The target is a protein from Alphaproteobacteria annotated as dihydroorotate dehydrogenase, possibly a single domain of it.

Target sequence: MQGVCLIYTCWPNADTAGQAAARVVEEGLCACANILPGMTSVYRWQGEIETGQECVALFKTSIAGAPALRERLLALHPHDEPAILALPVDASASSASFLDWVVAHSAGS

The site spans helices, strands and loops, and mixes charged side chains with aromatic and other nonpolar ones. The binder is an antibody Fv that starts without a reliable modelled pose.

Starting design: VH: EVQLQQSGAELVKPGASVKLSCTASGFTFTSPIVHWVKQRPEQGLEWIGRINTKKGDTRYDPKFQGKATITADTSSNSAYLQVSSLTSEDTAVYYCARVVRPPRPWDYWGQGTSVTVSS VL: DIQMTQTTSSLSASLGDRVTISCRASQDVYSDVNWYQQKPDGTVKLLIYYADNLESGVPSRFSGSGSGTDYSLTISNLEQEDVATYFCQQKDEGRYTFGGGTKLEIK

In silico complex, binder last:
């Protein structure tokens, strides 16, 4: 059984996240994406704590397909250095049929 | 104090090449990407390409493929744009730009370098 | 390639006016549109990013709006320092395109 990962990403807004999600799903690079608007980022910049309003998108794809998805998301993302983090999924603790569905609809299938 | 310092104005002949510089100072940039932009007189802005100064990989707009070469020198915090086989169409002001504060786009621009190609 | 069109290349207005500069994309750009100000001396500054976010240090009389293919930069209460050329920008597929610019003058 091939592995699945969840790709955690941050976007400036839901429009940019939605465009990227539609393109990568249509291209078969991931099975689906969840877009979570209304995220407040908190970070340190030049000694100060700053906040920003952003959007989270979560992509479900195979571990084998994740590098191709990452490269595609980098090309679509408005930021030069976007947050793109791969989180492996524990297959034994997950719905097996859903993992199979994700794998079948990833890696360009 | 953040600065992108570009090299001085150039007057060059057709057929020659010119190499322009963009040097960062004043703080550590969060993005290693340096972008180059061309602005012809009375015209808009054109993206030429960019370089990742840590990895060395480049990307160009198709219109500048083979015309422009972007390089970098991390020891001097500099990026370079070489424009070859100069013609009157290359007469322009050339800018460099970078992202300093995520999640911004290009929030810092150099002052521009004027290149005049004349016979 | 996505084209960004600013149909108004030059605009003249009075101090205190409200002016709107338009930018149209040849296809949906999903609010990935930025606005830059180029002063007469050539200095370029970021004003608005991702359609409607105001950059730090930019006066609140500047605002951005739009979605899909149609985007606008609005300057309320025009001041002498706002004399500049204004450019929209988008990114798609790792490539960038600018509008032709709108030169703003005070009459």
């Amino acid at each position: 059984m091939q592995g699945v990962c969840l790709i955690y990403t941050c976007w400036p807004n839901a429009d940019t996240a939605g465009q990227a999600a539609a393109r990568v799903v249509e291209e078969g690079l991931c099975a689906c994406a969840n877009i979570l608007p209304g995220m407040t980022s908190v970070y340190r910049w030049q000694g100060e704590i700053e906040t920003g309003q952003e959007c989270v998108a979560l992509f479900k794809t195979s571990i084998a397909g994740a590098p191709a998805l990452r490269e595609r998301l980098l090309a679509l993302h408005p930021h030069d250095e976007p947050a793109i983090l791969a989180l492996p999924v524990d297959a034994s603790a997950s719905s097996a049929s859903f993992l199979d569905w994700v794998v079948a609809h990833s890696a360009g299938s | 104090e953040v600065q992108l310092q570009q090299s001085g104005a150039e007057l060059v002949k057709p057929g020659a090449s010119v190499k322009l510089s963009c040097t960062a100072s004043g703080f550590t940039f969060t993005s290693p990407i340096v972008h180059w932009v061309k602005q012809r007189p009375e015209q808009g802005l054109e993206w030429i390409g960019r370089i990742n100064t840590k990895k060395g990989d480049t990307r160009y707009d198709p219109k500048f493929q083979g015309k422009a070469t972007i390089t970098a020198d991390t020891s001097s915090n500099s990026a370079y744009l070489q424009v070859s086989s100069l013609t009157s169409e290359d007469t322009a002001v050339y800018y460099c730009a970078r992202v300093v504060r995520p999640p911004r786009p290009w929030d810092y621009w150099g002052q521009g370098t004027s290149v005049t190609v004349s016979s | 390639d996505i084209q960004m069109t600013q149909t108004t290349s030059s605009l003249s207005a009075s101090l205190g006016d409200r002016v709107t500069i338009s930018c149209r994309a040849s296809q949906d750009v999903y609010s990935d549109v930025n606005w830059y100000q180029q002063k007469p001396d050539g200095t370029v500054k970021l004003l608005i990013y991702y359609a409607d976010n105001l950059e730090s240090g930019v006066p609140s009389r500047f605002s951005g709006s739009g979605s899909g293919t149609d985007y606008s930069l609005t300057i309320s209460n025009l001041e002498q320092e706002d004399v500049a050329t204004y450019f929209c920008q988008q990114k798609d597929e790792g490539r960038y395109t600018f509008g032709g610019g709108t030169k703003l003058e005070i009459k």

Binder residues are marked VH or VL and numbered sequentially along each chain, rather than by an antibody scheme; unmarked residues are the target's. All structures and binding changes here are computed, not measured. Each round modifies the baseline, the best design so far.

## Round 1: VL 50

VL Tyr50→Lys replaces an aromatic ring in CDR-L2, whose contacts are unknown while the pose is unsettled. The substitution is expected to weaken the complex. The variant has no dependable pose either, so contacts cannot explain the loss. The baseline stays.

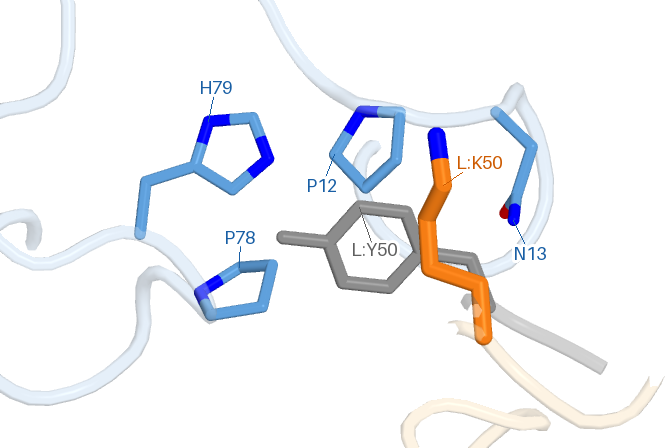
VL Tyr50→Lys near Pro12, Asn13, Pro78 and His79, with the old side chain gray, the new one orange and target residues blue. These views use one predicted model apiece and draw its polar contacts as dashes; the description keeps to bonds found in a majority of the models.

## Round 2: VH 52

VH Asn52→Leu puts a hydrophobic side chain at a polar CDR-H2 position with no assignable contacts. Scored against the target, the variant shows a predicted loss in affinity. Its placement remains uncertain, leaving no structural explanation, and it is dropped.

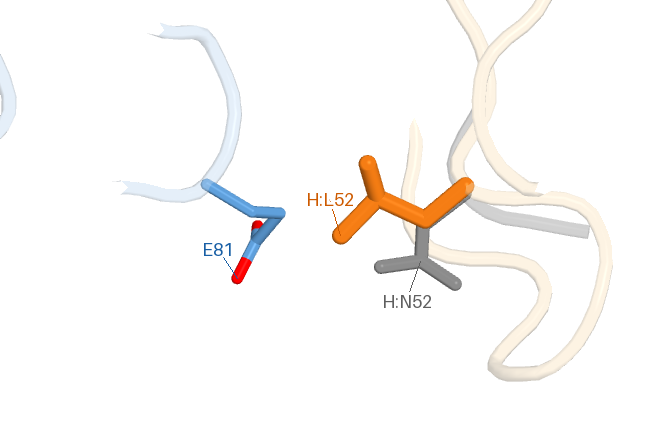
VH Asn52→Leu near Glu81, with the old binder laid onto the new pose.

## Round 3: VH 35

VH His35→Lys changes a CDR-H1 residue whose partners are likewise unknown. This is predicted to improve affinity. A credible pose emerges, with VH Lys35 forming a salt bridge to Asp80. Lysine is longer than histidine and more reliably positive, so it probably anchors the Fv on this acidic loop residue. The variant becomes the baseline.

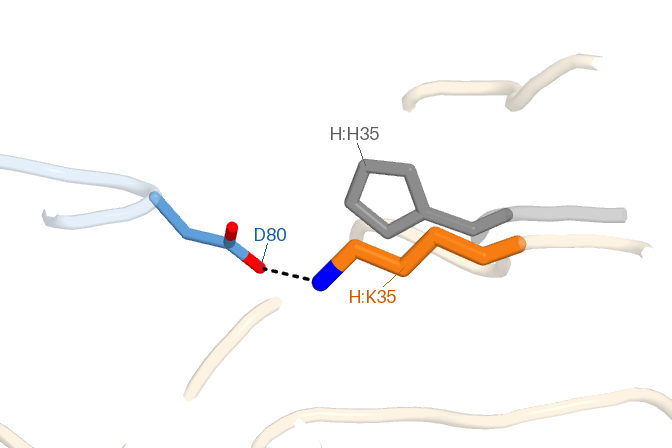
VH His35→Lys beside Asp80.

## Round 4: VL 93

VL Glu93→Tyr replaces a CDR-L3 carboxylate that forms salt bridges with Arg23 and Arg72. The complex is expected to be much weaker. The model can no longer place the binder with confidence. A neutral ring cannot balance two arginines, which suggests that this charge pairing helps hold the pose. VL Glu93 stays.

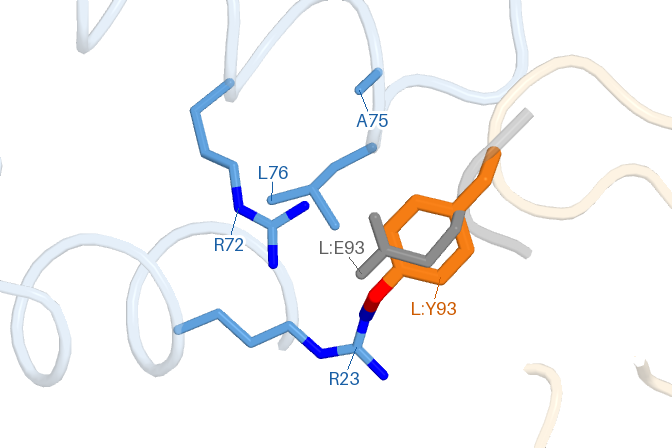
VL Glu93→Tyr among Arg23, Arg72, Ala75 and Leu76.

## Round 5: VH 101

VH Arg101→Ile alters a CDR-H3 residue that lies against Trp45 and forms a salt bridge with Glu50. The variant scores as a large loss in predicted affinity, and the pose becomes uncertain. Isoleucine probably lacks both the reach and the charge to serve these two partners. The baseline is unchanged.

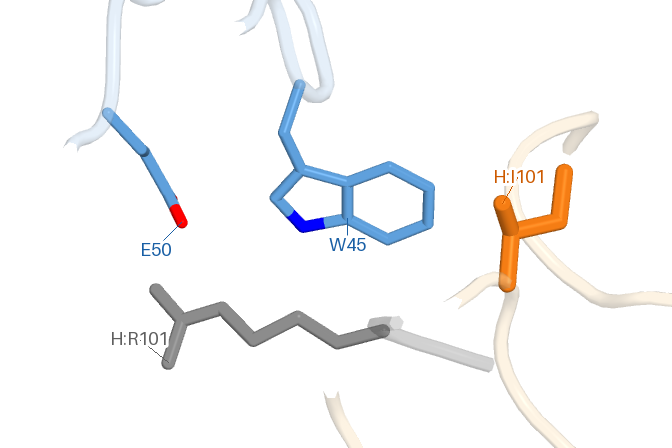
VH Arg101→Ile near Trp45 and Glu50, with the variant laid onto the earlier design's pose.

## Round 6: VH 103

VH Pro103→Lys replaces a CDR-H3 proline that rests on His79. Predicted affinity improves greatly. VH Lys103 keeps the His79 contact, adds packing against Tyr43 and Glu54, and forms a salt bridge with Glu54. The likely advantage is a long chain that lies along the rings and delivers a positive charge to an acid. This is the new baseline.

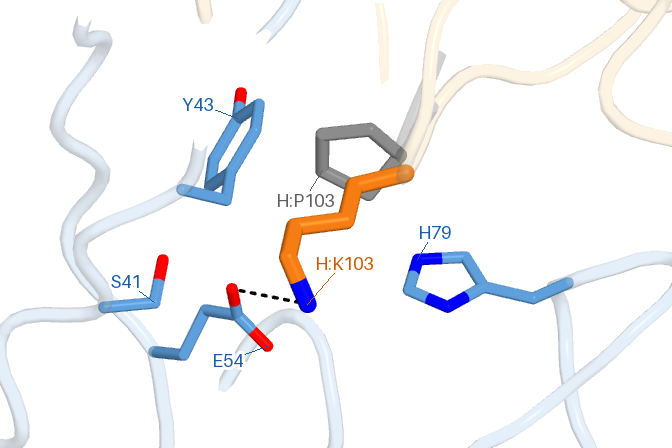
VH Pro103→Lys with Ser41, Tyr43, Glu54 and His79.

## Round 7: VH 30 and VL 30

VH Thr30→Ser + VL Tyr30→Asp changes both first CDRs. The threonine contacts Trp45, and the tyrosine contacts Asp15 and Gln19. The pair is expected to weaken the complex. VH Ser30 only grazes Trp45 and Glu81, while VL Asp30 keeps the tyrosine's partners and adds a hydrogen bond to Gln19. Reduced packing or an acid beside Asp15 could be responsible, but the two cannot be separated. Neither is kept.

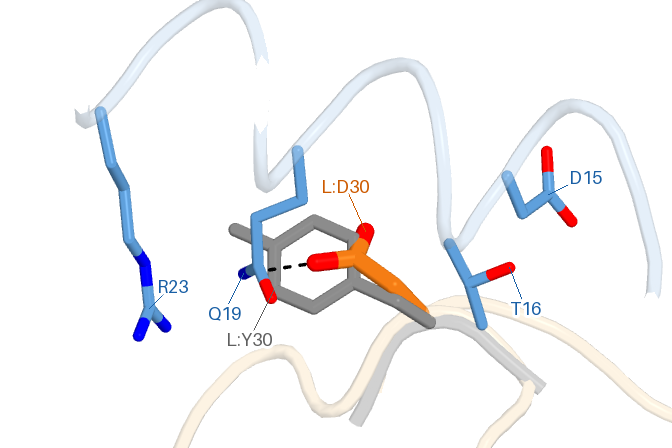
VL Tyr30→Asp near Asp15, Thr16, Gln19 and Arg23.

## Round 8: VH 27

VH Phe27→Leu shrinks a CDR-H1 side chain that touches Trp45. Scored against the target, it gives essentially no change in predicted affinity. The leucine makes no lasting contact, suggesting that this ring's share of the Trp45 packing is dispensable. The baseline retains phenylalanine.

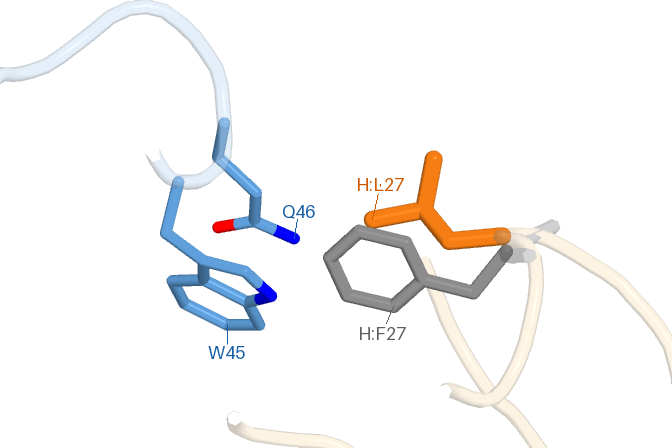
VH Phe27→Leu near Trp45 and Gln46.

## Round 9: VH 53

VH Thr53→Ala trims a CDR-H2 residue with no persistent target contact. Modelled affinity is left about as it is. Alanine also stays clear of the target, which probably explains the indifference. The substitution is not carried forward.

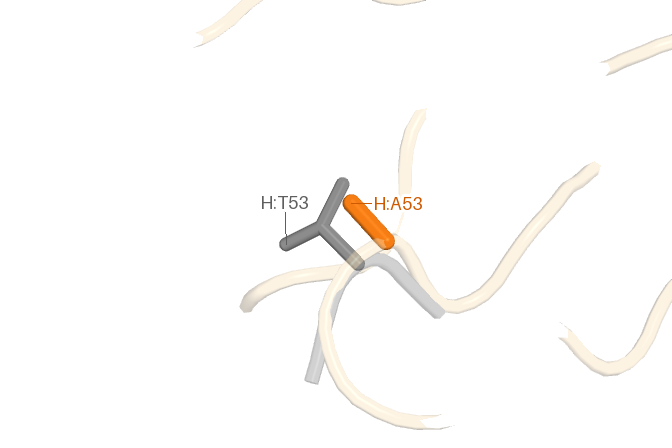
VH Thr53→Ala, with no target residue close enough to draw.

## Round 10: VH 101

VH Arg101→Trp revisits the arginine that contacts Trp45 and pairs with Glu50. The substitution is expected to weaken the complex. Tryptophan lies against both partners, but the salt bridge is gone and VH Pro102 loses contact with Tyr43. Together with the isoleucine result, this suggests that bulk only partly replaces the positive charge. Arginine stays.

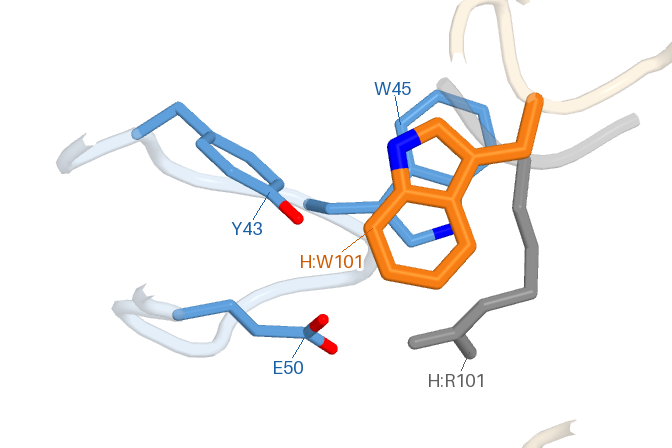
VH Arg101→Trp with Tyr43, Trp45 and Glu50.

## Round 11: VL 32 and VL 94

VL Asp32→Asn + VL Gly94→Tyr changes a CDR-L1 acid resting on Pro78 and a CDR-L3 glycine that just brushes Ala75. The variant shows a predicted gain in affinity. VL Asn32 still contacts Pro78, while VL Tyr94 covers Leu74 and Ala75 and hydrogen-bonds to the Ala75 backbone. VL Lys91 also gains a hydrogen bond to that backbone. The added ring plausibly helps, but removing a charge may too, and neither is tested alone. Both enter the baseline.

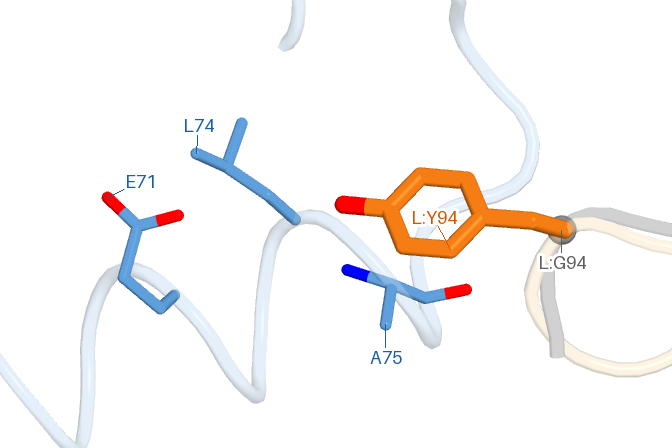
VL Gly94→Tyr beside Glu71, Leu74 and Ala75.

## Round 12: VL 50

VL Tyr50→Val shortens a side chain that now spans Pro12, Pro78 and His79. This is predicted to lower affinity. Valine reaches only Pro12, and VH Val99 loses its contact with Asp80. A broad ring seems to suit these prolines and the histidine, consistent with the earlier lysine result. Tyrosine is retained.

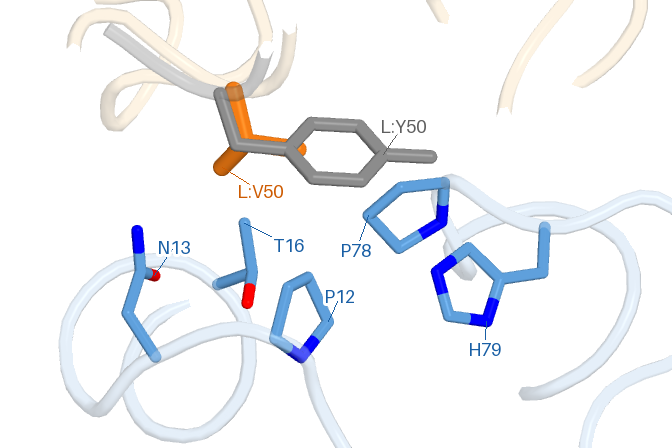
VL Tyr50→Val near Pro12, Asn13, Thr16, Pro78 and His79.

## Round 13: VL 96

VL Tyr96→Phe removes the hydroxyl from a CDR-L3 residue in marginal contact with Asp80. The complex is expected to remain about as strong. Phenylalanine has no consistent target contact, and VH Val99 again leaves Asp80, so neither contact appears to matter much. The baseline stands.

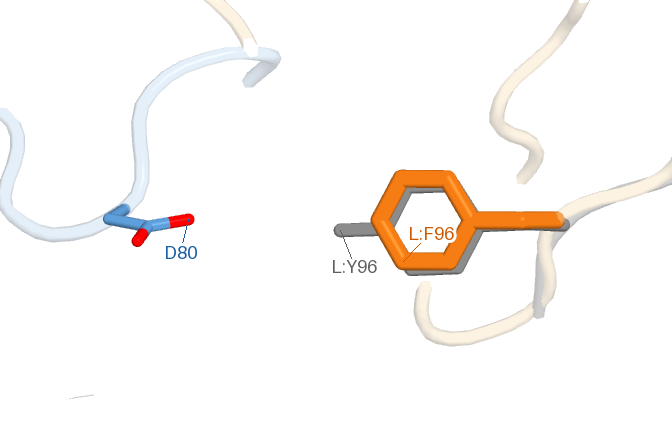
VL Tyr96→Phe near Asp80.

## Round 14: VH 99 and VH 101

VH Val99→Ala + VH Arg101→Glu alters the valine against Asp80 and the arginine serving Trp45 and Glu50. The variant scores as a large loss in predicted affinity. Alanine scarcely reaches Asp80, and glutamate keeps the Trp45 contact but brings a like charge close to Glu50. VH Lys103 trades its Tyr43 packing for a hydrogen bond to Ser41. Repulsion would fit the other results at VH 101, though the alanine may contribute. Both are discarded.

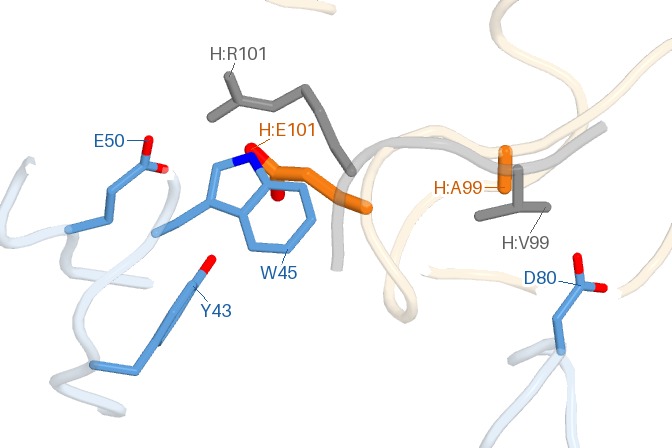
VH Val99→Ala + VH Arg101→Glu with Tyr43, Trp45, Glu50 and Asp80.

## Round 15: VL 30

VL Tyr30→Ile replaces the ring lying on Asp15 and Gln19 with a branched side chain. Predicted affinity falls sharply. VL Ile30 contacts Thr16 and Gln19, and its backbone hydrogen-bonds to Thr16. However, VL Ser31 loses Asp15 and VL Glu93 loses its salt bridge to Arg23. The tyrosine may help seat the light chain so that those contacts form, and it stays.

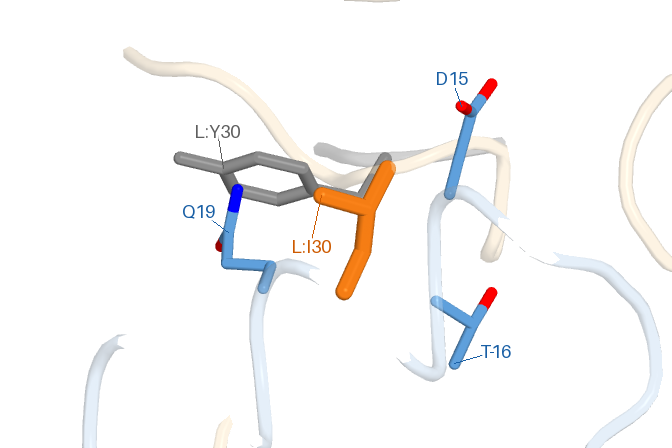
VL Tyr30→Ile beside Asp15, Thr16 and Gln19.

## Round 16: VH 29 and VL 91

VH Phe29→Leu + VL Lys91→Ser changes a CDR-H1 ring on Trp45 and a CDR-L3 lysine that hydrogen-bonds to the backbones of Ala75 and His77. The pair is expected to weaken the complex. Neither new residue holds a target contact, and VL Asn32 leaves Pro78. VL Glu93 gains Leu76 packing and a backbone-to-backbone hydrogen bond with Ala75, apparently too little to compensate. Either substitution could account for the loss, and neither is kept.

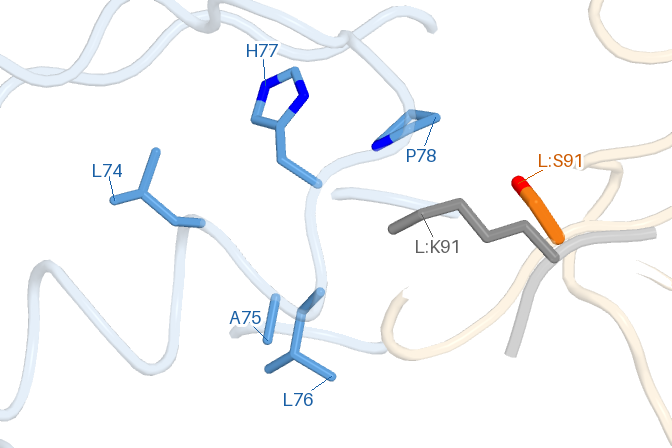
VL Lys91→Ser near Leu74, Ala75, Leu76, His77 and Pro78.

## Round 17: VL 91

VL Lys91→Ile changes the same lysine alone, with its bonds to the Ala75 and His77 backbones. The variant shows a large predicted loss in affinity. Isoleucine only skims Pro78. VL Tyr30 and VL Asn32 gain hydrogen bonds to Thr16, and VL Glu93 meets Leu76, but VH Val100 loses Trp45 and VL Ser31 loses Asp15. Lysine probably suits the exposed carbonyls at this helix end, which serine is too short to reach and isoleucine's side chain cannot bond. The baseline holds.

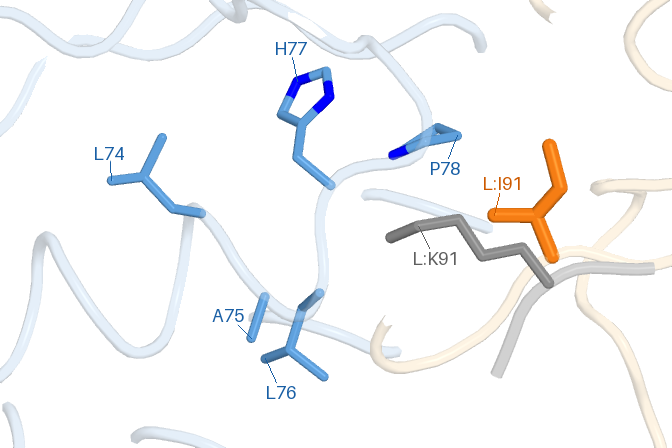
VL Lys91→Ile near Leu74, Ala75, Leu76, His77 and Pro78.

## Round 18: VH 33 and VL 33

VH Ile33→Phe + VL Val33→Leu enlarges a CDR-H1 residue against Asp80 and a CDR-L1 residue with no stable target contact. Predicted affinity stays about the same. Phenylalanine still rests on Asp80 and leucine remains off the interface, so the extra bulk seems to add nothing. Neither is adopted.

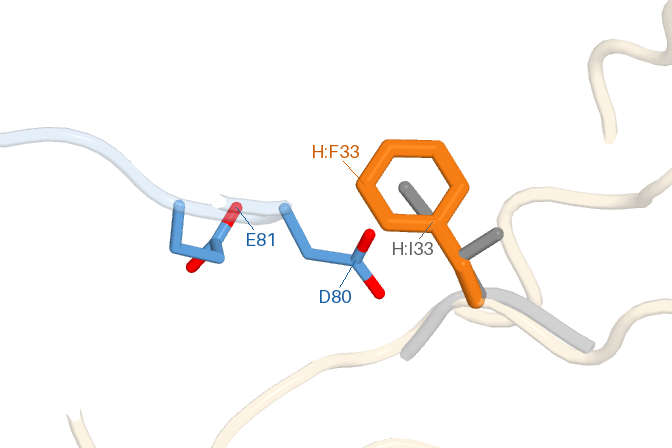
VH Ile33→Phe near Asp80 and Glu81.

## The resulting design

The best design is the baseline from round 11, carrying VH His35→Lys + VH Pro103→Lys + VL Asp32→Asn + VL Gly94→Tyr. It has a confidently modelled interface and is predicted to bind far better than the start.

Final design: VH: EVQLQQSGAELVKPGASVKLSCTASGFTFTSPIVKWVKQRPEQGLEWIGRINTKKGDTRYDPKFQGKATITADTSSNSAYLQVSSLTSEDTAVYYCARVVRPKRPWDYWGQGTSVTVSS VL: DIQMTQTTSSLSASLGDRVTISCRASQDVYSNVNWYQQKPDGTVKLLIYYADNLESGVPSRFSGSGSGTDYSLTISNLEQEDVATYFCQQKDEYRYTFGGGTKLEIK

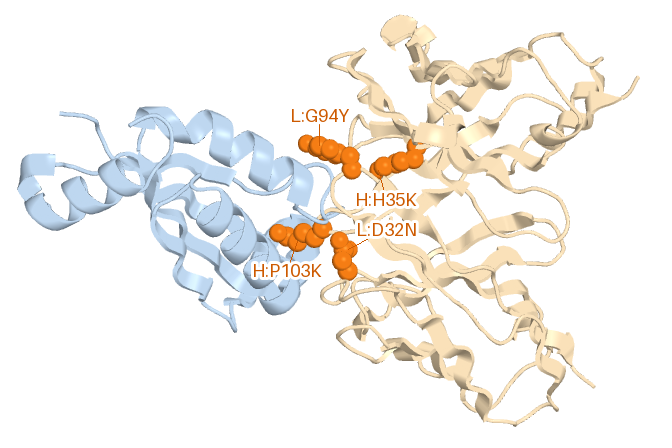
The whole final complex, with the target pale blue, the binder pale orange and side chains that differ from the start as orange spheres.

## What the predictions favor

The predictions favor complementary charges. Long, positive side chains at VH 35, VH 101 and VH 103 meet Asp80, Glu50 and Glu54 respectively, and the latter two also pack against Trp45 and Tyr43. An acid at VL 93 pairs with Arg23 and Arg72, with VL Asp92 also engaging Arg23. Lysine at VL 91 supplies hydrogen bonds to the Ala75 and His77 backbones.

Tyrosine is favored at VL 30, against Asp15 and Gln19, and at VL 50, across Pro12, Pro78 and His79. Tyrosine at VL 94 covers Leu74 and Ala75, though its support comes only in combination with VL Asn32.

The modelled results argue against trading the charged anchors for hydrophobic bulk, placing an acid beside Glu50, or shrinking the rings at VL 30 and VL 50. The modest changes tried at VH 27, VH 33, VH 53, VL 33 and VL 96 are predicted to make little difference.